User: I have a nanobody modelled against a methyltransferase small domain-containing protein from Lactobacillales, and the sequence may be just one domain of it. What surface does the binder cover?
Target: MQVTLQTGERINTMYGDQIKIIQSNEVFSFSIDAVLLAHFIEPRKGGRGLTVDLGTGNGAIALFIAHKVVGQIVGVEIQARLADMATRSVKLNKLDDKITIINDDMRNIFSNVQPGKAEMVVANPPYFRIDSQQTVLKENPYYAIARHELKADLALVTQTANKLLKNKGHFYMVHRPDRLFEILAALQRAHLYPKRLQFIYPKPASEANMVLIDAIKDGDSTGARILPPLTIHEKDGQYQQAILDIYQGRQ
Starting binder, which is the first reference: EVQLQESGGGLVQAGGSLRLSCAASGSSIRPLDIGWYRQAPGKQREVVAVIFTDDDTAYVDSVKGRFTISRDNAKNTVYLQMNSLKPEDTAVYYCNVLQGIFDDPEEWGKGTLVTVSS

Expert: It covers a patch built from the target's N-terminal strands and loops, roughly Q2 to Q23, together with F30, L92 and K94 and the helix around Y247. Both chains are numbered sequentially from their first residue, so binder numbers may differ from antibody schemes. The structures are models, and whether a substitution helps or hurts binding is a computed prediction that no measurement has confirmed.

In the binder, CDR2 runs beside target residues V3 to L5, where T57 and Y59 form backbone hydrogen bonds. The acidic residues D33, D54 and D56 pair with target lysines K20 and K94. CDR3 lays L98, Q99, G100 and I101 along T13, and F102 reaches V35 and Y247.

User: Start with F52->P + F102->Y. What do the two phenylalanines do, and how does the mutant fare?

Expert: F52, in CDR2, rests against target residues K20 and L92. F102, in CDR3, sits against V35 and Y247. The double mutant is predicted to weaken binding strongly, so the reference stays as it was. The model no longer settles on a reliable placement, which leaves no new contacts to read. P52 gives up an aromatic ring and stiffens the backbone, while Y102 brings a polar hydroxyl to a largely greasy spot. Either could contribute, and the pair cannot be separated.

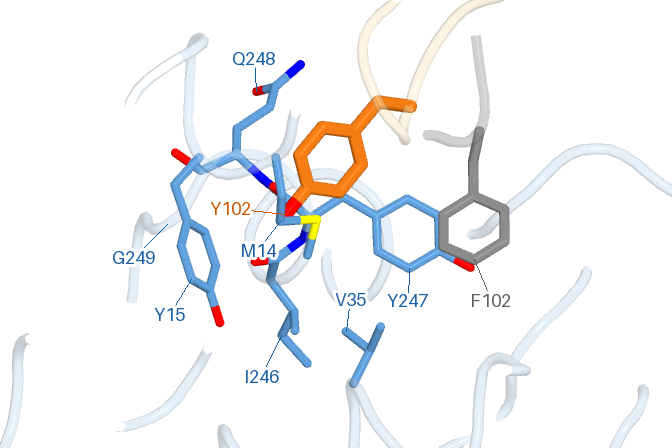
F102->Y laid onto the earlier design's pose, near target residues V35, Y247 and Q248, with the old side chain gray, the new one orange and the target blue. In every panel, a dashed line is a polar contact in that particular model; only those that persist from model to model count as bonds in the text.

User: Next is I101->S, a single substitution in CDR3. What is at stake there?

Expert: I101 nestles against N12 and F30 of the target, and its backbone pairs with that of T13. Swapping it for serine is predicted to weaken binding strongly, and the reference is unchanged. Again the modelled complex has no dependable arrangement. The likely reason is that serine is small and polar, so it cannot replace the greasy surface that isoleucine offers to F30.

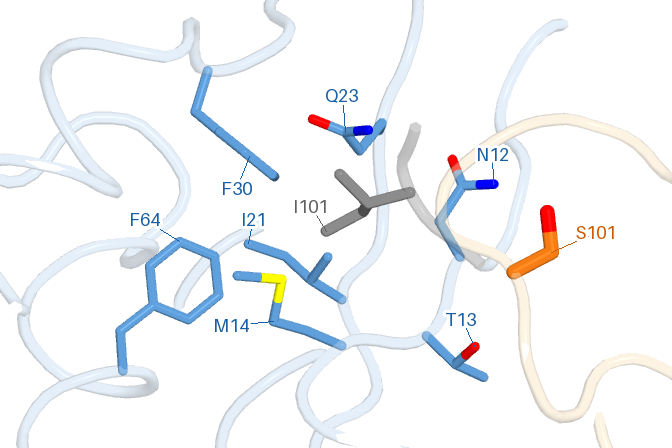
I101->S laid onto the earlier design's pose, with target residues N12, T13 and F30 among those drawn.

User: What about F52->W + L98->I, which touches both CDR2 and CDR3?

Expert: F52 still lies on K20 and L92, and L98 contacts T13 at the near end of the CDR3 stretch. This mutant is predicted to weaken binding by a wide margin, so neither substitution is kept. No trustworthy pose comes out of the model. Isoleucine is close to leucine in size and character, so the bulkier tryptophan is the more natural suspect, but the test does not isolate it.

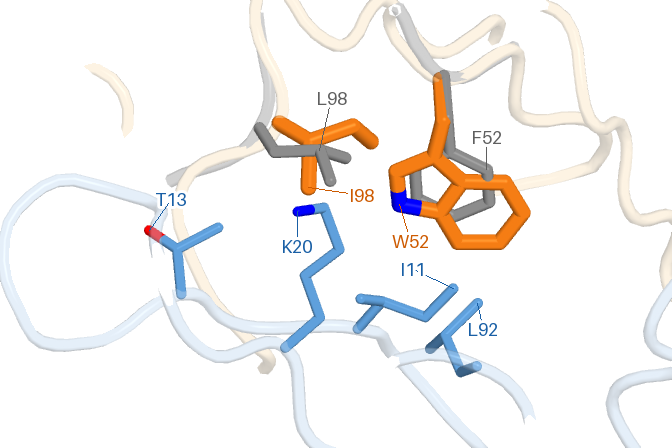
F52->W and L98->I laid onto the earlier design's pose, near target residues I11, T13, K20 and L92.

User: Now G100->S. Glycine has no side chain, so what can it be doing?

Expert: Its backbone makes a hydrogen bond to T13 in CDR3's run along the target strand. The substitution is predicted to leave binding about unchanged, and the reference keeps its glycine. S100 only grazes N12 and T13, and the hydrogen bond is no longer seen. Serine is small enough to fit without much disturbance, it seems, yet it adds little of its own.

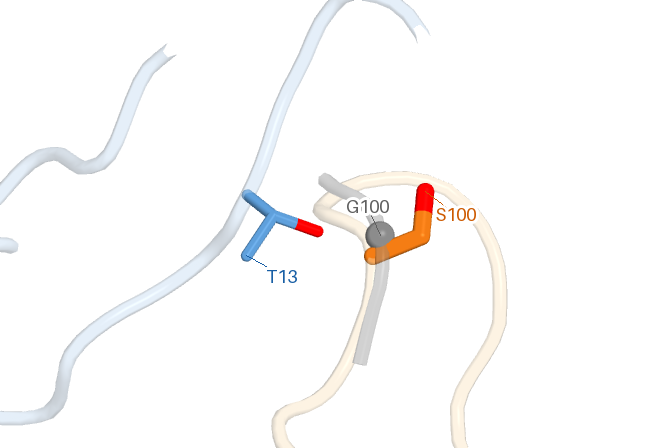
G100->S beside target residue T13.

User: Consider L98->H + I101->F, again in CDR3.

Expert: L98 touches T13, while I101 fills the space by N12 and F30 and pairs through its backbone with T13. The prediction is a strong weakening of binding, and the reference stands. The model finds no reliable position for the mutant. H98 swaps a greasy side chain for a more polar one, and F101 changes the shape and bulk of a central contact. Which of the two does the harm is unresolved.

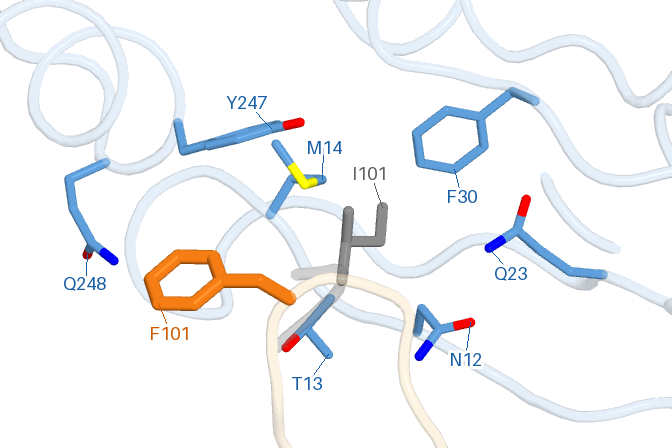
I101->F with target residues N12, T13, F30 and Y247 among those drawn.

User: And I101->W by itself?

Expert: The same isoleucine is in play, with its contacts to N12 and F30 and its backbone pairing with T13. Tryptophan alone is predicted to weaken binding strongly, so I101 remains. The complex loses its well-defined pose. W101 is greasy enough, so size is the likelier problem: the largest of the natural side chains may not fit where isoleucine does.

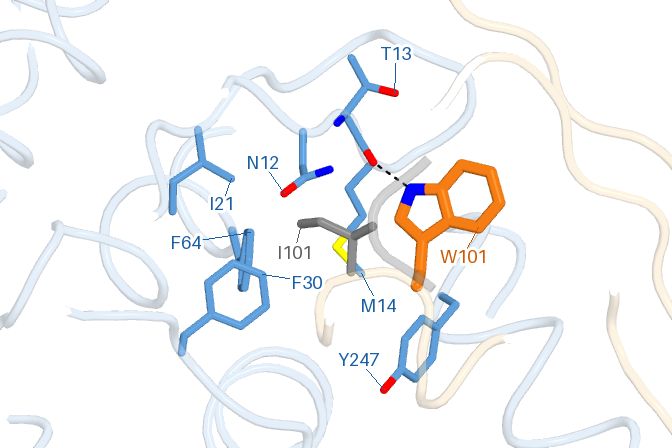
I101->W with target residues N12, T13, F30 and Y247 among those drawn.

User: Q99->P puts a proline in the middle of CDR3. What does Q99 contribute?

Expert: Its listed contacts are all backbone hydrogen bonds to T13; the glutamine side chain has no contact of its own. The mutant is predicted to strengthen binding, and P99 is carried into the new reference. The T13 hydrogen bonds persist, G100's backbone now bonds to N12, and F102 also meets I32. Proline's rigidity may help hold the loop in its binding shape, at little cost because the lost side chain was idle.

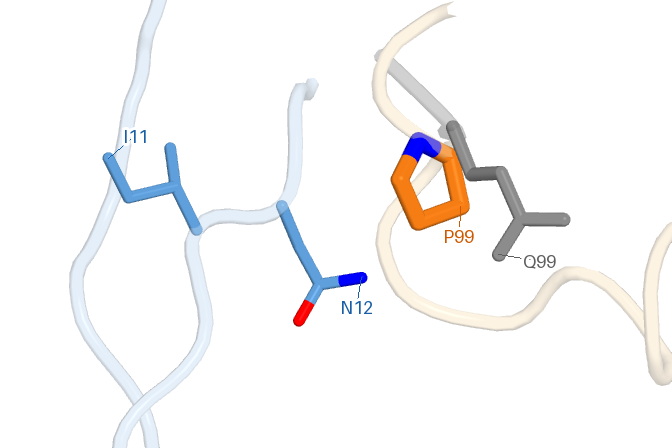
Q99->P beside target residues I11 and N12.

User: With P99 in place, try A58->V + F102->L.

Expert: A58, in CDR2, touches V3 and L5. F102 now spreads over F30, S31, I32, V35 and Y247. Together the substitutions are predicted to strengthen binding, and both join the reference. V58 keeps V3 and L5 and adds I11, while L102 trades the broad contact for Y239 and Y247. D56 and T57 lose their contacts with M1. Valine's extra greasy surface suits its neighbours, but the benefit cannot be assigned to either substitution from this mutant.

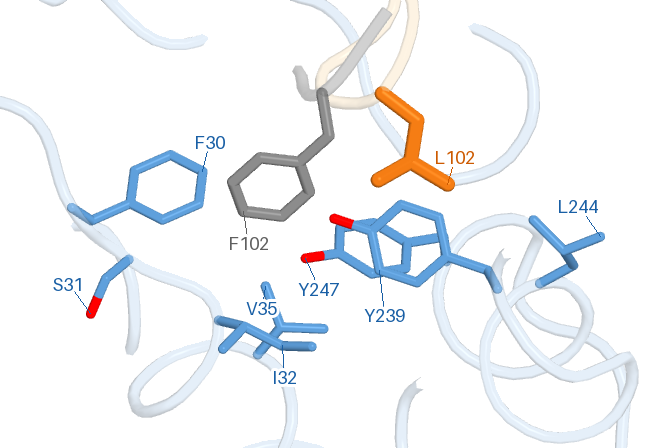
F102->L with target residues F30, I32, V35, Y239 and Y247 among those drawn.

User: How about P31->T + Y59->L?

Expert: P31, in CDR1, has no steady contact with the target. Y59, in CDR2, pairs backbone to backbone with L5. Binding is predicted to stay about level, so the reference is not altered. T31 brushes D17, L59 preserves the pairing with L5, and framework residue V47 loses its own contact with L5. Since residue 59 works through its backbone, its side chain probably matters little.

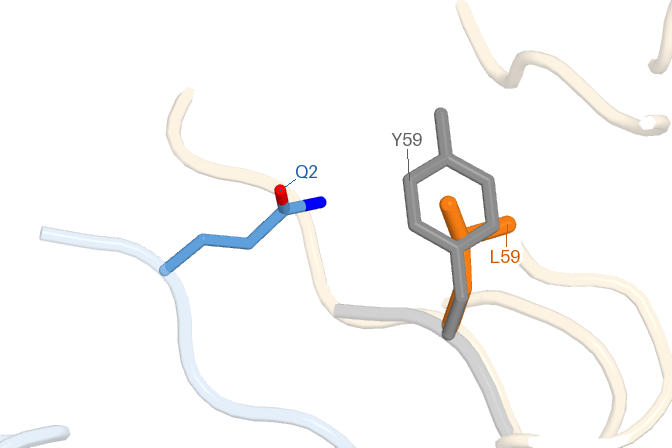
Y59->L beside target residue Q2.

User: Then Y59->F on its own, which only removes the hydroxyl?

Expert: The tyrosine's listed contact is still that backbone pairing with L5. No real change in binding is predicted, and Y59 stays in the reference. F59 makes the same pairing. The hydroxyl is apparently not needed here, in keeping with a position that contributes mainly through its backbone.

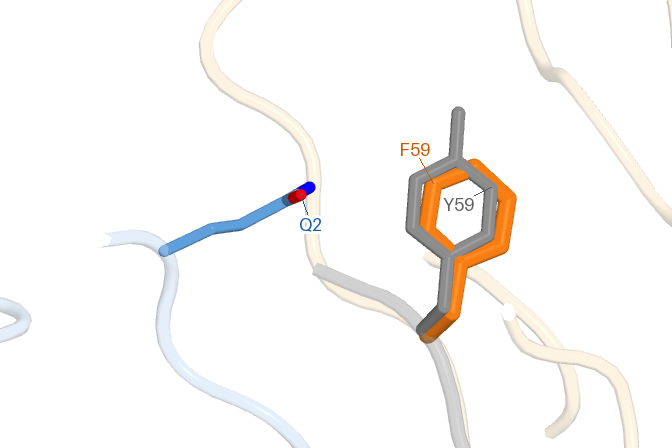
Y59->F beside target residue Q2.

User: F52->R + I101->L comes next. One adds charge, the other is a subtle swap.

Expert: F52 lies on K20 and L92. I101 now contacts N12, M14, F30 and Y247, besides its backbone pairing with T13. The double mutant is predicted to weaken binding strongly, so both original residues remain. L101 reproduces every contact of I101. R52 keeps L92, with a side-chain hydrogen bond to that residue's backbone, but it loses K20 and comes close to K94. Repulsion between two positive charges is a plausible cause, though L101 is not cleared by this test.

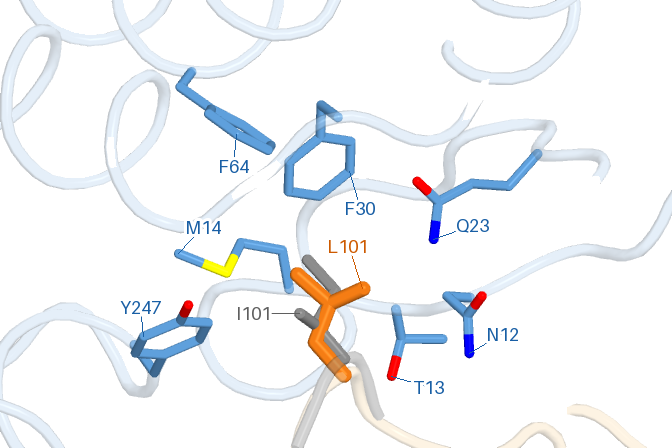
I101->L with target residues N12, T13, F30 and Y247 among those drawn.

User: What if position 52 becomes smaller but stays greasy: F52->L + E106->L?

Expert: F52 again covers K20 and L92, whereas E106, late in CDR3, has no steady target contact. This mutant is predicted to strengthen binding, and both leucines enter the reference. L52 keeps K20 but not L92, and L106 still touches nothing steadily. Elsewhere, D61 gains a hydrogen bond to T7 and V47 loses L5. These contacts do not clearly account for the gain, nor do they show which leucine supplies it.

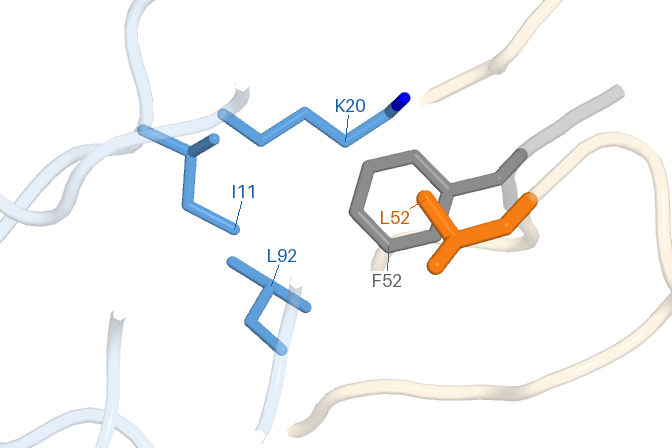
F52->L near target residues I11, K20 and L92.

User: From that reference, take L52->W + T57->S.

Expert: L52 leans on K20, and T57 makes a hydrogen bond to Q2. The prediction is a large loss of binding, so the reference keeps L52 and T57. No dependable pose emerges. Serine retains threonine's hydroxyl, which makes the much larger W52 the likelier source of trouble, but the two substitutions are only tested together.

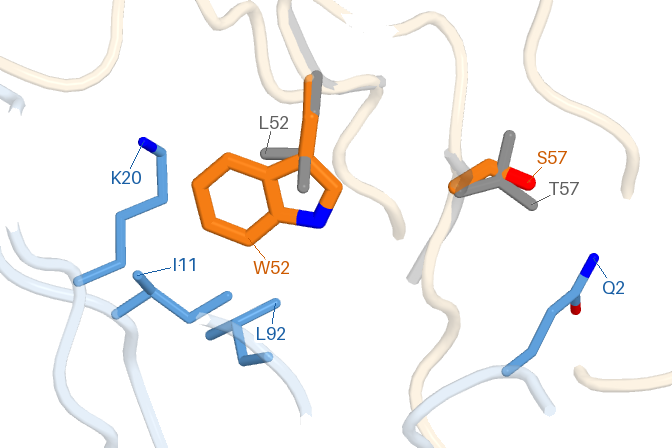
L52->W and T57->S laid onto the earlier design's pose, near target residues Q2, I11, K20 and L92.

User: L102->F restores the original residue at that position. What happens in the current reference?

Expert: L102 contacts Y239 and Y247 on the target. Going back to phenylalanine is predicted to weaken binding, plainly but not drastically, so L102 stays. F102 actually touches more residues: I32, V35, Y239 and Y247. Meanwhile V60 loses L5 and D61 loses its hydrogen bond to T7. The larger ring may gain local contact at the expense of the fit elsewhere. As a single substitution, this isolates a preference for leucine in this background.

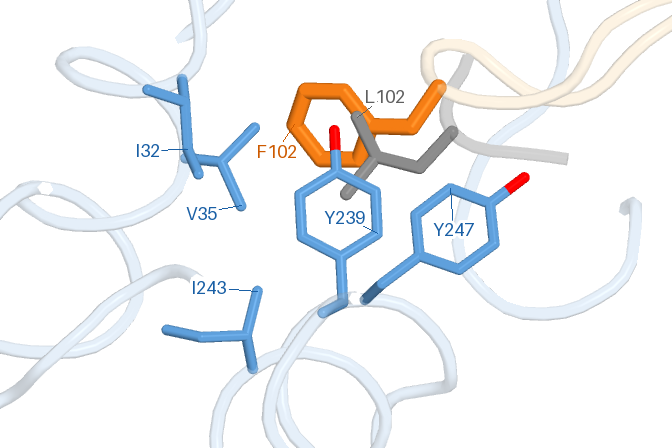
L102->F near target residues I32, V35, Y239, I243 and Y247.

User: Now V50->Q + V58->W in CDR2.

Expert: V50 makes only a glancing contact with I11, and V58 sits on V3 and L5. The mutant is predicted to weaken binding strongly, and both valines are retained. Q50 contacts R10 and I11 and hydrogen-bonds to the backbone of I11; W58 meets V3, I11 and L92. But the whole pose shifts. D54 moves its salt bridge from K94 to K20, D56 loses K94, and D33 exchanges its K20 salt bridge for a hydrogen bond to T13. Bulky W58 may force the shift, though Q50 could share the blame.

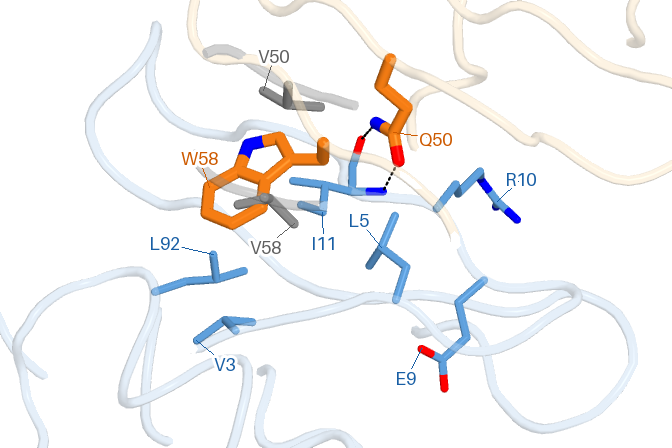
V50->Q and V58->W with target residues V3, L5, R10, I11 and L92 among those drawn.

User: And D33->I + I101->Y?

Expert: D33, in CDR1, forms a salt bridge with K20. I101 contacts N12, F30 and Y247, with backbone hydrogen bonds to T13 and Y247. Overall binding is predicted to hold about steady, so the reference is unchanged. I33 rests on D17 and K20, Y101 keeps only Y247, and L102 adds I32. The new greasy and aromatic contacts may offset the lost salt bridge and backbone bonds, but the separate effects are hidden.

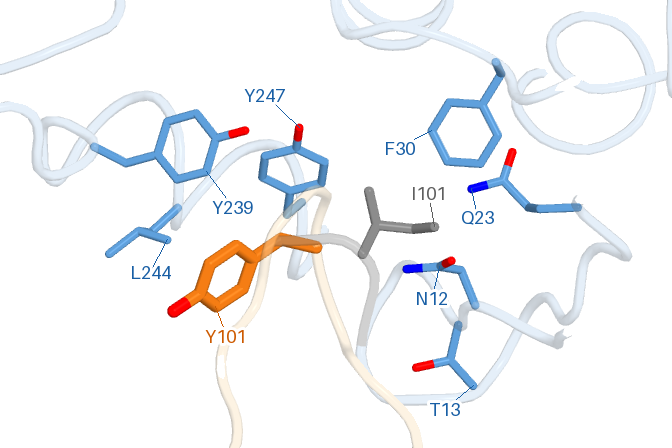
I101->Y with target residues N12, T13, F30 and Y247 among those drawn.

User: Which design is the best overall?

Expert: It is the current reference, carrying F52->L, A58->V, Q99->P, F102->L and E106->L. It is predicted to bind far more strongly than the starting nanobody, and its modelled interface is confident.
Best design: EVQLQESGGGLVQAGGSLRLSCAASGSSIRPLDIGWYRQAPGKQREVVAVILTDDDTVYVDSVKGRFTISRDNAKNTVYLQMNSLKPEDTAVYYCNVLPGILDDPLEWGKGTLVTVSS

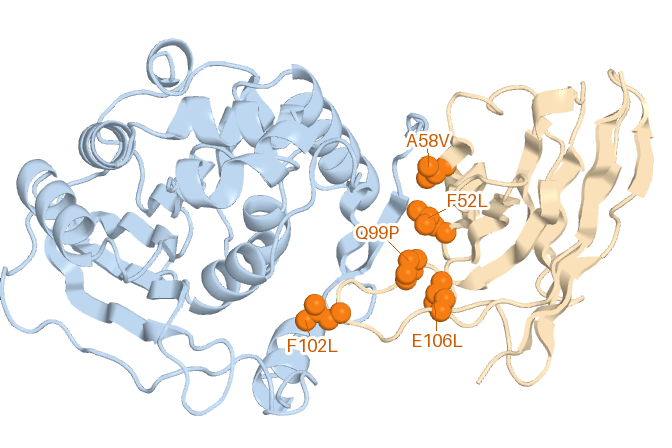
The whole final complex, with the target pale blue, the binder pale orange and the side chains that differ from the start as orange spheres.

User: So what does this target want from a binder?

Expert: The predictions favor a compact, greasy CDR3 contact beside F30 and Y247. Position 101 suits isoleucine: serine and tryptophan each fail alone, tyrosine is tolerated alongside D33->I, and leucine and phenylalanine remain unresolved because they came with other substitutions. At 102, leucine is favored over phenylalanine, even though the ring touches more. Proline at 99 helps while the backbone holds T13.

In CDR2, position 52 appears to want a modest greasy side chain, such as leucine. Tryptophan, proline and arginine all appear in strongly weakened mutants, though never alone. Valine at 58 fits by V3 and L5, while tryptophan there is suspect. Position 59 needs its backbone pairing with L5 more than any particular side chain.

Acidic D54 and D56 suit the positive K94, although neither is tested directly. D33 matches K20, yet isoleucine can stand in when paired with Y101. The main things to avoid are excess bulk at 52, 58 and 101, a small polar residue at 101, and added positive charge near K94.